Designing an antibody Fv against a Rhizobium DUF982 protein

The starting design is an antibody Fv whose heavy chain (HC) and light chain (LC) sit across a largely helical face of a DUF982 domain-containing protein from Rhizobium.

Target: MIQQNRAGFEPLVLVVPGEQTYRRVASLRQAAEALLIAWPSDDGEEYMDAVKTCFDAMQGKLTAVEARAAFVRAAVEAGLPIIAMVASAGEIDSRGPERRFRR

Starting design: VH: QVQLVQSGAEVKKPGASVKVSCKASGYTFTDYFIHWVRQAPGQGLEWMGWIYPGDGETNYAQKFQGRVTMTRDTSISTAYMELSRLRSDDTAVYYCARIAPFQDPDEEDSGDYWGQGTLVTVSS VL: DIQMTQSPSSLSASVGDRVTITCRASQSVFEALNWYQQKPGKAPKLLIYAASNLDSGVPSRFSGSGSGTDFTLTISSLQPEDFATYYCQQLLSRPHTFGQGTKVEIK

This is the structural model for those sequences.
């Protein structure tokens, strides 16, 4: 059986403040680092849920898919655009949960 | 095996600048934050800031804002910390470190790694 | 800034003793707390990440506990190689502050 916390973290791209720089988030570790080390604030409800969800996923209590969903909600709350990576070569899909970040 | 290797000890006069290098090997340099931490003789550890080599973003502790510049050269996997307008109380060992708040034991390359430290002595 | 306060600042103990070091954050850091060991002339070495998780290769006599503001590092049976200075670090908010350190000395 596969380990719960590795499966299903589909890569995304976070648009970081300032230079409109792109940061790839493709794992639970990268999501946790963005939340814990580099997040623009530390006090939103979705931020706090995403932090807790990342720790729960590390412990196998939740899946990487659930942690990714919480991360996206925290990004929406913080006003950080998210670009979802799709299977098509070279395309970036910003629809679905990320639609609120489209310009 | 992940390594962070720092440049050698330096002696500086007050008012000068110092630039410490930190060469990374054994992992994808652009995927991890590099932190800079210093330690004055007989004192504790003091966080100075971080750089994300993937995009060059930096964040500095307020105490060092305006005096510190952190940069990197991704072609040689090297991070740099430059501290200007040096004072005698800047005498310390300066460390670079790859620090993560979260480590996944199933991820290759997981772990904390510290450079060996660089002694910078500022004497009048 | 989040202040990290360690207690005690130093302690003397004998081989075999149970040693407890505490770290208190001035506001919640959730589980974003590391513990480090540092010996003279050496870089810090990670012991515990995310409050309670043992780093690879660290002896099982080390354990960490706590969440939020109050954290504990425990050494269940002190060994000669454990005489060092120990630091906590919070990783939730910038600046990512360290505690002031706890020196563990042989009695």
């Amino acid at each position: 059986m596969i380990q719960q916390n590795r499966a299903g973290f589909e890569p995304l791209v976070l648009v970081v403040p300032g230079e409109q720089t792109y940061r790839r988030v493709a794992s639970l570790r990268q999501a946790a680092e963005a939340l814990l080390i580099a997040w623009p604030s530390d006090d939103g409800e979705e931020y706090m849920d995403a932090v807790k969800t990342c720790f729960d996923a590390m412990q196998g209590k939740l899946t990487a898919v659930e942690a990714r969903a919480a991360f996206v909600r925290a990004a929406v709350e913080a006003g950080l655009p998210i670009i979802a990576m799709v299977a098509s070569a070279g395309e970036i899909d910003s629809r679905g949960p990320e639609r609120r970040f489209r310009r | 095996q992940v390594q962070l290797v720092q440049s050698g000890a330096e002696v500086k006069k007050p008012g000068a600048s110092v630039k410490v290098s930190c060469k990374a090997s054994g992992y994808t340099f652009t995927d991890y934050f590099i932190h800079w931490v210093r330690q004055a003789p007989g004192q504790g550890l003091e966080w100075m800031g971080w750089i994300y080599p993937g995009d060059g973003e930096t964040n500095y502790a307020q105490k060092f804002q305006g005096r510190v510049t952190m940069t990197r050269d991704t072609s040689i996997s090297t991070a740099y910390m430059e501290l200007s307008r040096l004072r005698s109380d800047d005498t310390a060992v300066y460390y670079c470190a790859r620090i993560a708040p979260f480590q996944d034991p199933d991820e290759e390359d997981s772990g904390d790694y510290w450079g060996q430290g660089t002694l910078v002595t500022v004497s009048s | 800034d989040i202040q990290m306060t360690q207690s005690p600042s130093s302690l003397s103990a004998s081989v075999g003793d149970r040693v407890t070091i505490t770290c208190r954050a001035s506001q919640s850091v959730f589980e974003a707390l590391n513990w480090y060991q540092q010996k003279p002339g050496k870089a810090p070495k990670l012991l515990i990440y995310a409050a309670s998780n043992l780093d690879s290769g660290v002896p099982s006599r080390f354990s960490g506990s706590g969440s939020g503001t109050d954290f504990t590092l425990t050494i269940s049976s002190l060994q000669p190689e454990d005489f060092a200075t120990y630091y906590c670090q919070q990783l939730l908010s910038r600046p990512h502050t360290f505690g002031q350190g706890t020196k563990v000395e042989i009695k």

Numbering is sequential along each chain, and residues without an HC or LC label belong to the target. In CDR-H3, HC P101 and HC F102 cover a mostly nonpolar patch that includes A32, L36, I37 and M58. The LC lies along Y47, M48, V51 and F55, while acidic HC side chains pair with R23 and R29.

All structures and effects described here are computational predictions, not measurements. Each design modifies the incumbent, the best design so far, and its substitutions carry forward only if it takes over.

1. The first design combines HC Y52→F, HC I99→P and HC F102→I. The tyrosine rests against R23, the isoleucine grazes E33 and I37, and the phenylalanine lies among L28, R29, A32, C54 and M58. This binder is predicted to be a far weaker hit than the incumbent, with no reliable pose. Proline may distort the base of CDR-H3, but the three effects cannot be separated.

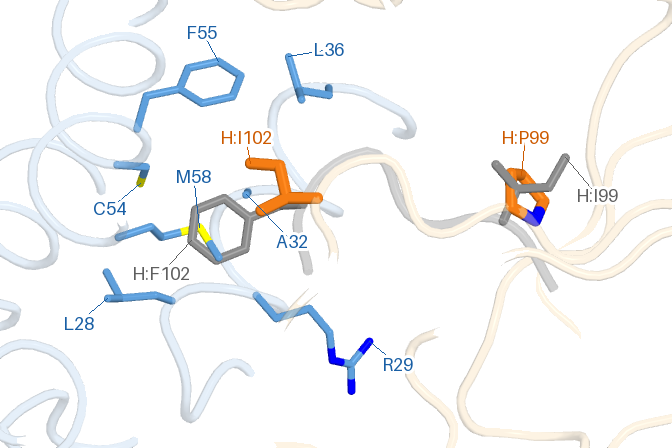
HC F102→I and HC I99→P near A32, L36 and M58, with old side chains gray, new ones orange and target residues blue. These views use one predicted model apiece and draw its polar contacts as dashes; only those that persist from model to model count as bonds in the text.

2. HC E57→W replaces a salt-bridge partner of R23, HC I99→H a residue skimming E33 and I37, and HC P101→Y the ring covering E33, L36 and I37. With these in place, the modelled binder appears to underperform the incumbent badly. Its placement is uncertain, though lost charge pairing and crowding against the helix are both plausible causes.

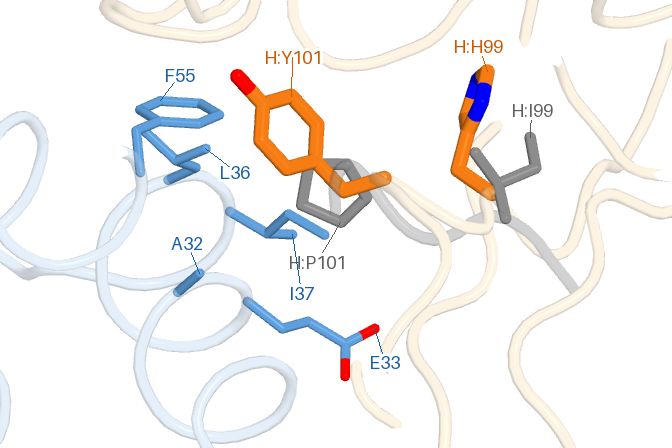
HC P101→Y and HC I99→H beside E33, L36 and I37.

3. LC L91→S and LC R94→S alter CDR-L3, where the leucine brushes L36 and I37 and the arginine hydrogen-bonds to the W39 backbone. The predicted affinity trails that of the incumbent by a wide margin, and no convincing complex emerges. Serines may be too short to support this loop or reach the target.

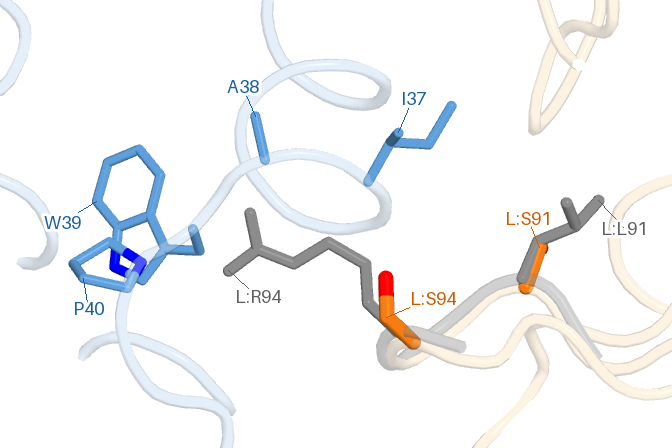
LC R94→S and LC L91→S near the target stretch from I37 to P40.

4. Next come HC D31→E, at the fringe of R29, Q30 and E33; HC D55→E, where aspartate meets T21 and pairs with R23; and LC S93→G, where serine hydrogen-bonds to D42. Predicted binding stays roughly put, and the incumbent stands. HC E55 keeps the salt bridge and also reaches Y22, HC E31 remains peripheral, and the D42 bond disappears. Gains elsewhere, with LC A50 meeting M58 and LC R94 bonding to the I37 backbone, may offset that loss.

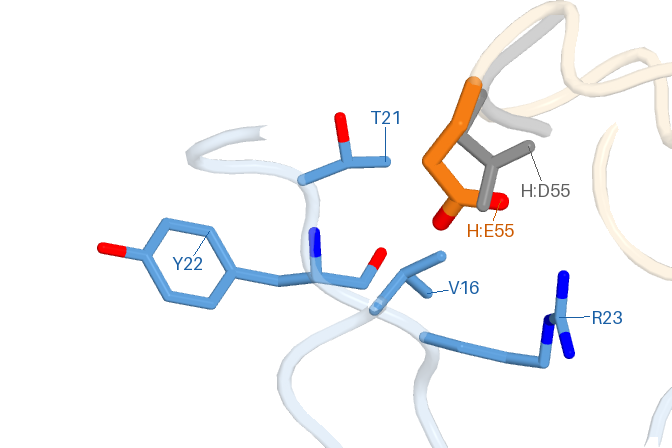
HC D55→E alongside T21, Y22 and R23.

5. HC D31→W, HC Y52→D and LC A50→K change residues that respectively skirt R29, Q30 and E33, lean on R23, and touch F55. After these substitutions, the binder is expected to hold the target far more loosely than the incumbent does. No dependable pose shows why. Possibly R23 needs a ring to lie against, or lysine fits poorly beside nonpolar F55.

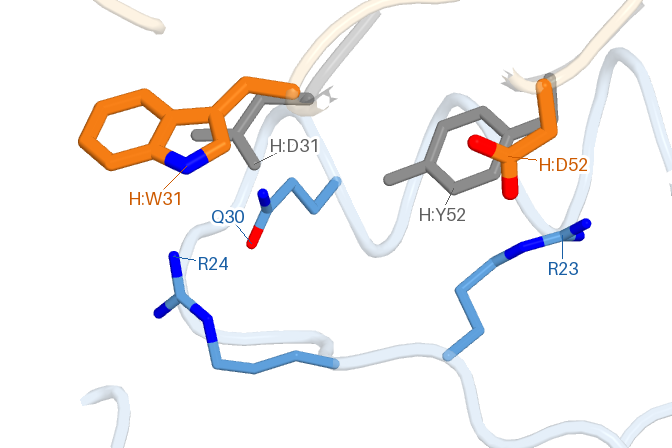
HC D31→W and HC Y52→D, overlaid on the incumbent's pose near R23, R24 and Q30.

6. This design makes HC D106→E, LC E31→L and LC R94→K, whose original residues engage R6, F55 and the W39 backbone respectively. It is predicted to be a comparable hit to the incumbent and is not kept. HC E106 gains a salt bridge to R6 and LC L31 still lies against F55, but LC K94 loses the backbone hydrogen bond. The gain and loss may cancel.

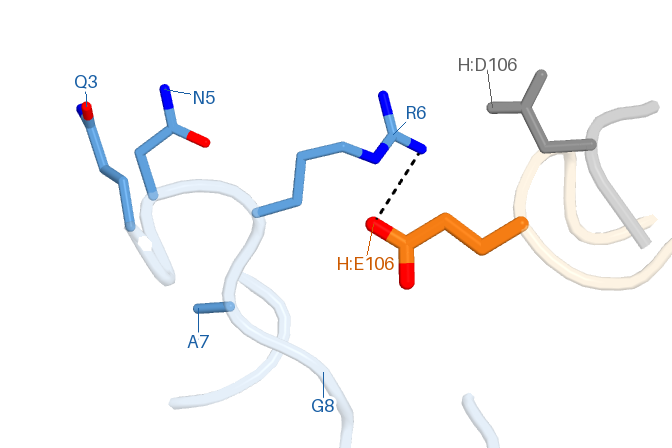
HC D106→E near N5, R6 and A7.

7. LC F30→L changes a ring lying on M48 and V51, and LC L92→Y changes a neighbour of Y47. With both in place, the modelled binder appears to match the incumbent, which stays. LC Y92 retains Y47 and hydrogen-bonds to the D42 backbone, while LC L30 keeps only V51 and HC D106 leaves R6. This looks like an even trade.

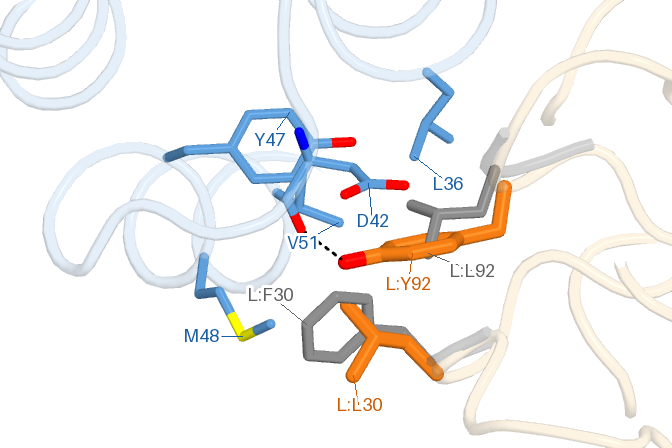
LC L92→Y and LC F30→L among D42, Y47, M48 and V51.

8. HC D55→S replaces the acid at T21 and R23, HC D106→F the acid beside R6, and LC L91→T the leucine grazing L36 and I37. The computed affinity trails that of the incumbent. HC S55 keeps T21 but loses the salt bridge, HC F106 meets Q4, and LC T91 only brushes L36. HC P101 also shifts from I37 to A32. Lost charge pairing is a plausible cost, though not an isolated one.

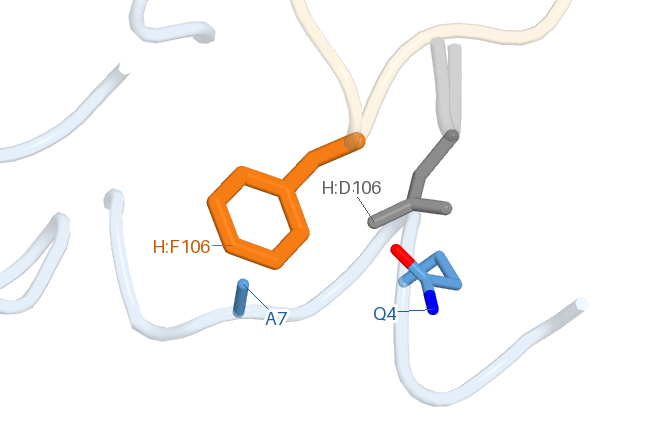
HC D106→F near Q4 and A7, with the incumbent overlaid on the new pose.

9. LC F30→Y alters the contact with M48 and V51. It comes with LC A32→E, at a light contact with L36 and F55, and LC N53→P, at the edge of M58. Predicted binding goes down sharply, leaving no trustworthy pose. A carboxylate would be costly to bury beside those nonpolar residues, and proline could strain CDR-L2.

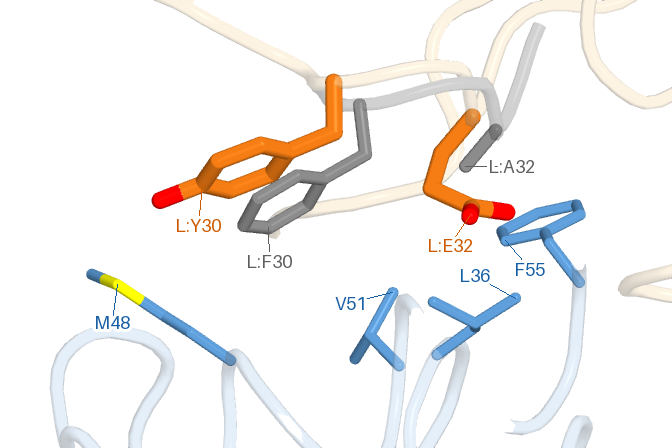
LC F30→Y and LC A32→E, overlaid on the incumbent's pose near L36, M48, V51 and F55.

10. HC I99→R changes the residue just reaching E33 and I37, while HC E107→L changes the salt-bridge partner of R29. After this pair, the binder is expected to hold on much more loosely than the incumbent does. It cannot be placed with confidence, but adding a base and removing an acid probably makes CDR-H3 less welcoming to R29.

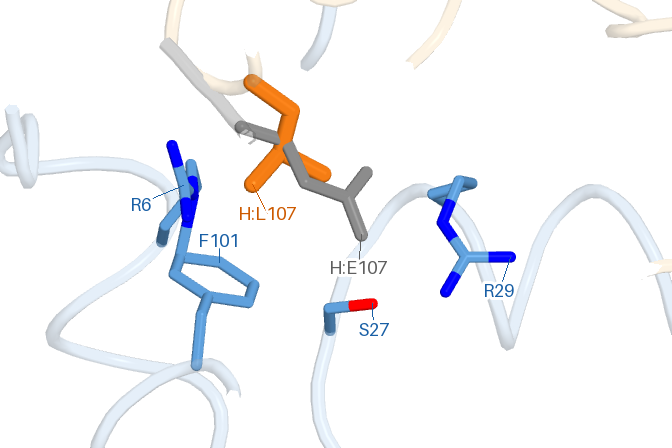
HC E107→L near R6, S27 and R29.

11. HC F102→I and LC F30→I exchange two aromatic rings for branched side chains. The first ring contacts L28, R29, A32, C54 and M58, and the second M48 and V51. This binder is predicted to be a stronger hit and becomes the incumbent. HC I102 trades C54 for F55, and LC I30 adds K52 and F55. HC D104 now hydrogen-bonds to the L28 and R29 backbone, while HC D106 leaves R6. A closer fit around F55 may explain the gain, though neither substitution can claim it alone. HC F102→I was also in design 1, which suggests that its companions caused the trouble there.

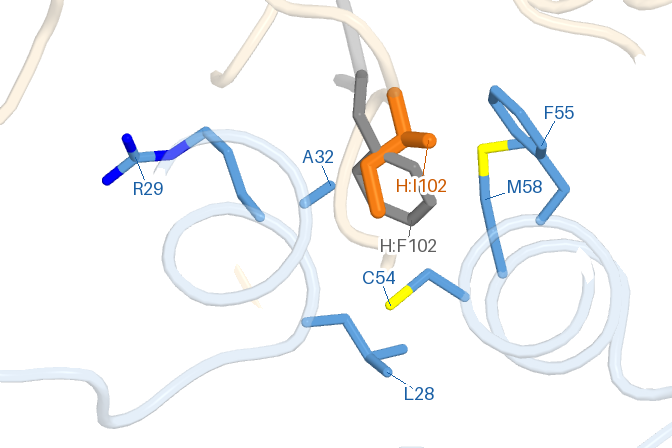
HC F102→I among R29, A32, C54, F55 and M58.

12. HC F33→V shortens a side chain lying on E33 and I37. LC L92→I reshapes one that now touches Y47 and V51, with its backbone hydrogen-bonded to Y47. With these in place, the modelled binder appears to fall far short of the incumbent, and its pose is unresolved. Valine may leave I37 poorly covered, or branching near the backbone may disturb CDR-L3.

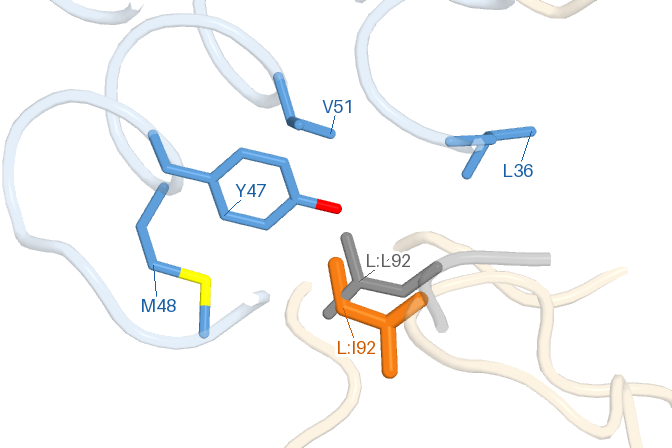
LC L92→I, overlaid on the incumbent's pose near L36, Y47 and V51.

13. HC Y52→F, LC L92→F and LC H96→F replace the tyrosine on R23, the leucine at Y47 and V51, and a histidine faintly touching L36. The predicted affinity exceeds that of the incumbent, so all three carry forward. HC F52 stays on R23, LC F92 spans L36, Y47 and M48, and LC F96 settles against I37. Broader nonpolar burial plausibly outweighs the hydrogen bonds lost at Y47 and R29, although the credit cannot be divided.

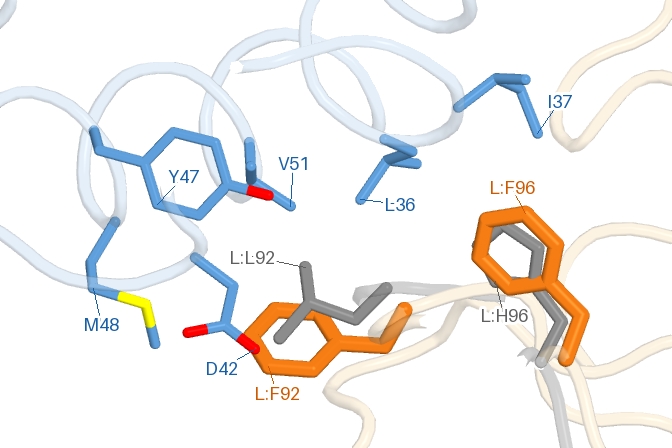
LC L92→F and LC H96→F near L36, I37, Y47 and M48.

14. HC E107→D shortens the acid paired with R29, and LC L91→W enlarges the residue skimming L36 and I37. Computed binding goes down relative to the incumbent. LC W91 lies against I37, but HC D107 makes no lasting contact, and R29 ends up near the like-charged HC R98. HC P101 and LC I30 also lose some packing. Aspartate may lack the necessary reach, or tryptophan may wedge the surfaces apart.

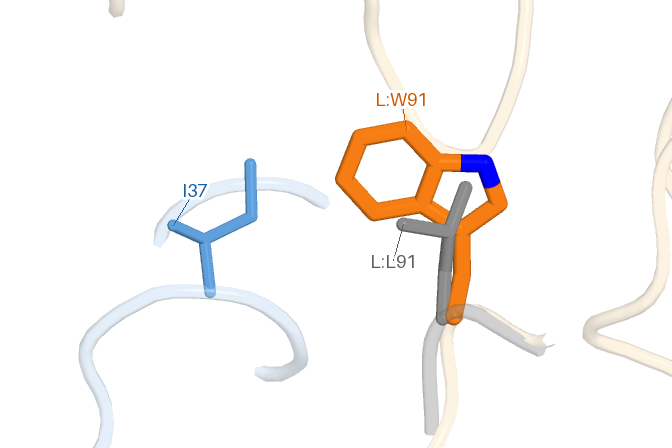
LC L91→W beside I37.

15. HC H35→L changes a contact with I37, HC P101→H the ring over A32, E33, L36 and I37, and HC I102→K the side chain among R29, A32, F55 and M58. The binder is expected to grip far more loosely than the incumbent does, and no credible pose results. Polar or charged groups probably suit this hydrophobic centre poorly.

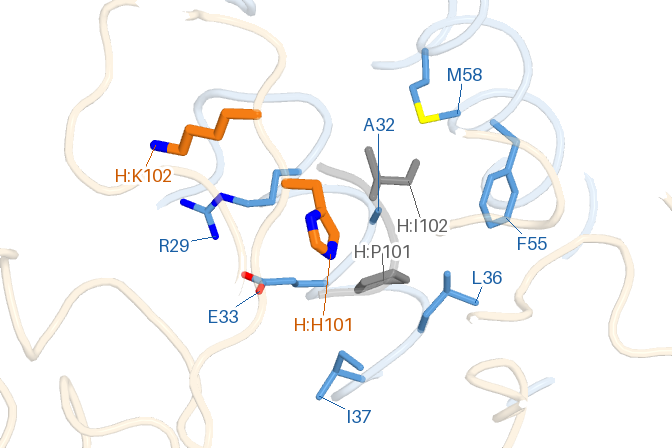
HC I102→K and HC P101→H, overlaid on the incumbent's pose near A32, L36, F55 and M58.

16. HC Y32→L and HC F52→I replace the rings against R29 and R23 respectively, and LC L91→N replaces the leucine bordering L36 and I37. This binder is predicted to be a much weaker hit than the incumbent. Its contacts are uncertain, but flat rings can stack with arginine in a way that aliphatic side chains cannot, which may matter here.

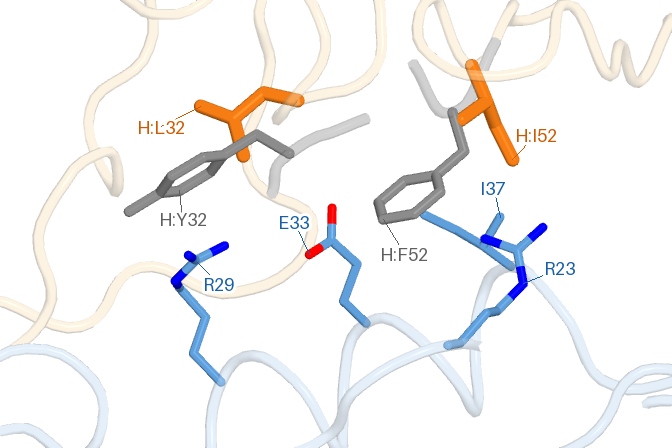
HC Y32→L and HC F52→I near R23 and R29.

17. HC E57→D shortens an acid paired with R23, and HC Q103→K adds charge at a glancing contact with M58. With both in place, the modelled binder appears to match the incumbent, and neither is kept. HC D57 preserves the salt bridge and HC K103 stays marginal, which probably explains the tie, although HC A100 slips off R29.

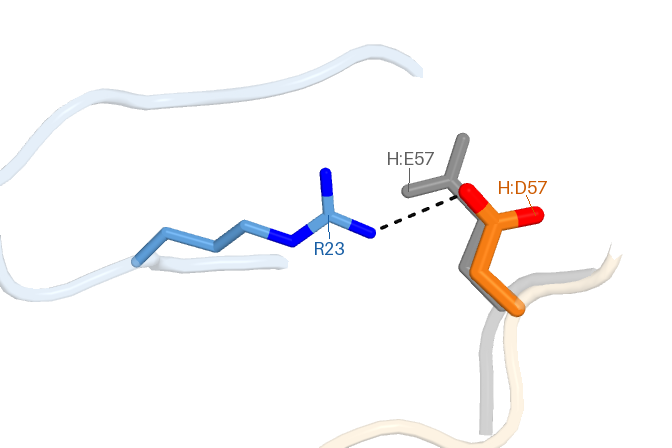
HC E57→D beside R23.

18. HC E107→N neutralises the partner of R29, while LC R94→Y replaces the arginine now hydrogen-bonded to the I37 and W39 backbone. The predicted affinity trails far behind that of the incumbent, with no settled pose. Disrupting both polar attachments at once is a likely cause.

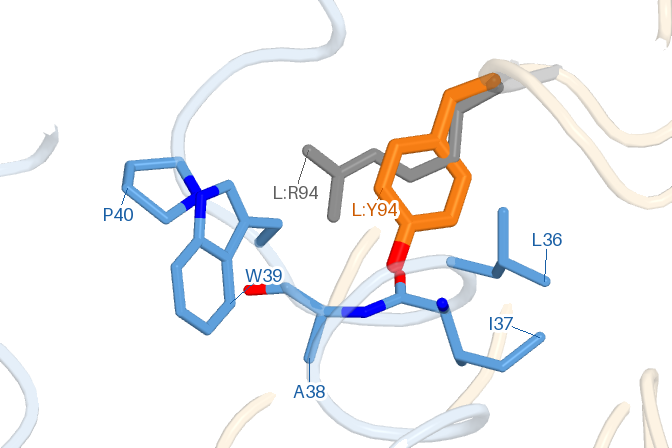
LC R94→Y, overlaid on the incumbent's pose near I37, A38 and W39.

The best overall is design 13, which carries HC Y52→F, HC F102→I, LC F30→I, LC L92→F and LC H96→F. It is predicted to bind far better than the start, with moderate confidence in the modelled interface.

Final design: VH: QVQLVQSGAEVKKPGASVKVSCKASGYTFTDYFIHWVRQAPGQGLEWMGWIFPGDGETNYAQKFQGRVTMTRDTSISTAYMELSRLRSDDTAVYYCARIAPIQDPDEEDSGDYWGQGTLVTVSS VL: DIQMTQSPSSLSASVGDRVTITCRASQSVIEALNWYQQKPGKAPKLLIYAASNLDSGVPSRFSGSGSGTDFTLTISSLQPEDFATYYCQQLFSRPFTFGQGTKVEIK

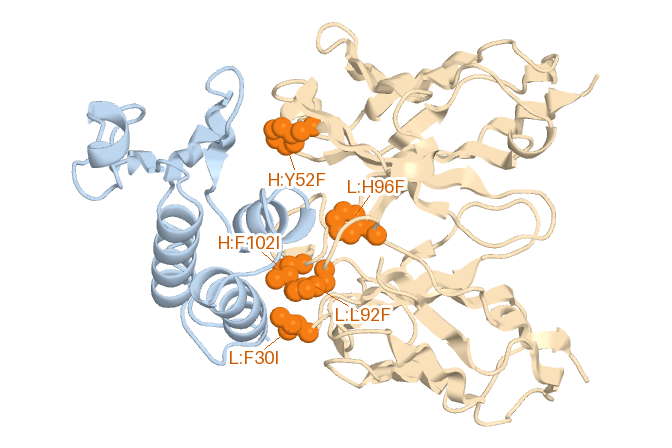
The final complex, with the target pale blue, the binder pale orange and side chains that differ from the start as orange spheres.

The predictions favor a binder that covers A32, L36, I37, Y47, M48, V51, F55 and M58 with well-fitted nonpolar side chains. That means proline at HC 101, isoleucine at HC 102 and LC 30, and phenylalanine at LC 92 and LC 96, with HC F33, HC H35 and HC W50 surrounding I37.

At the rim, they favor meeting R23 and R29 with both aromatic rings and acids. R23 takes a ring at HC 52 and either aspartate or glutamate at HC 55 and HC 57, while R29 takes HC Y32 and seems to need the full reach of HC E107. A long, basic side chain suits LC 94, where arginine can bond to the target's backbone.

They argue against proline, histidine or arginine at HC 99, bulky rings at HC 101, new charges over the nonpolar patch, and removal of the acids or rings that meet R23 and R29. Every design replacing LC L91 also fares worse, so a light contact is not necessarily free to change. Because the substitutions come in groups, each of these preferences remains an inference.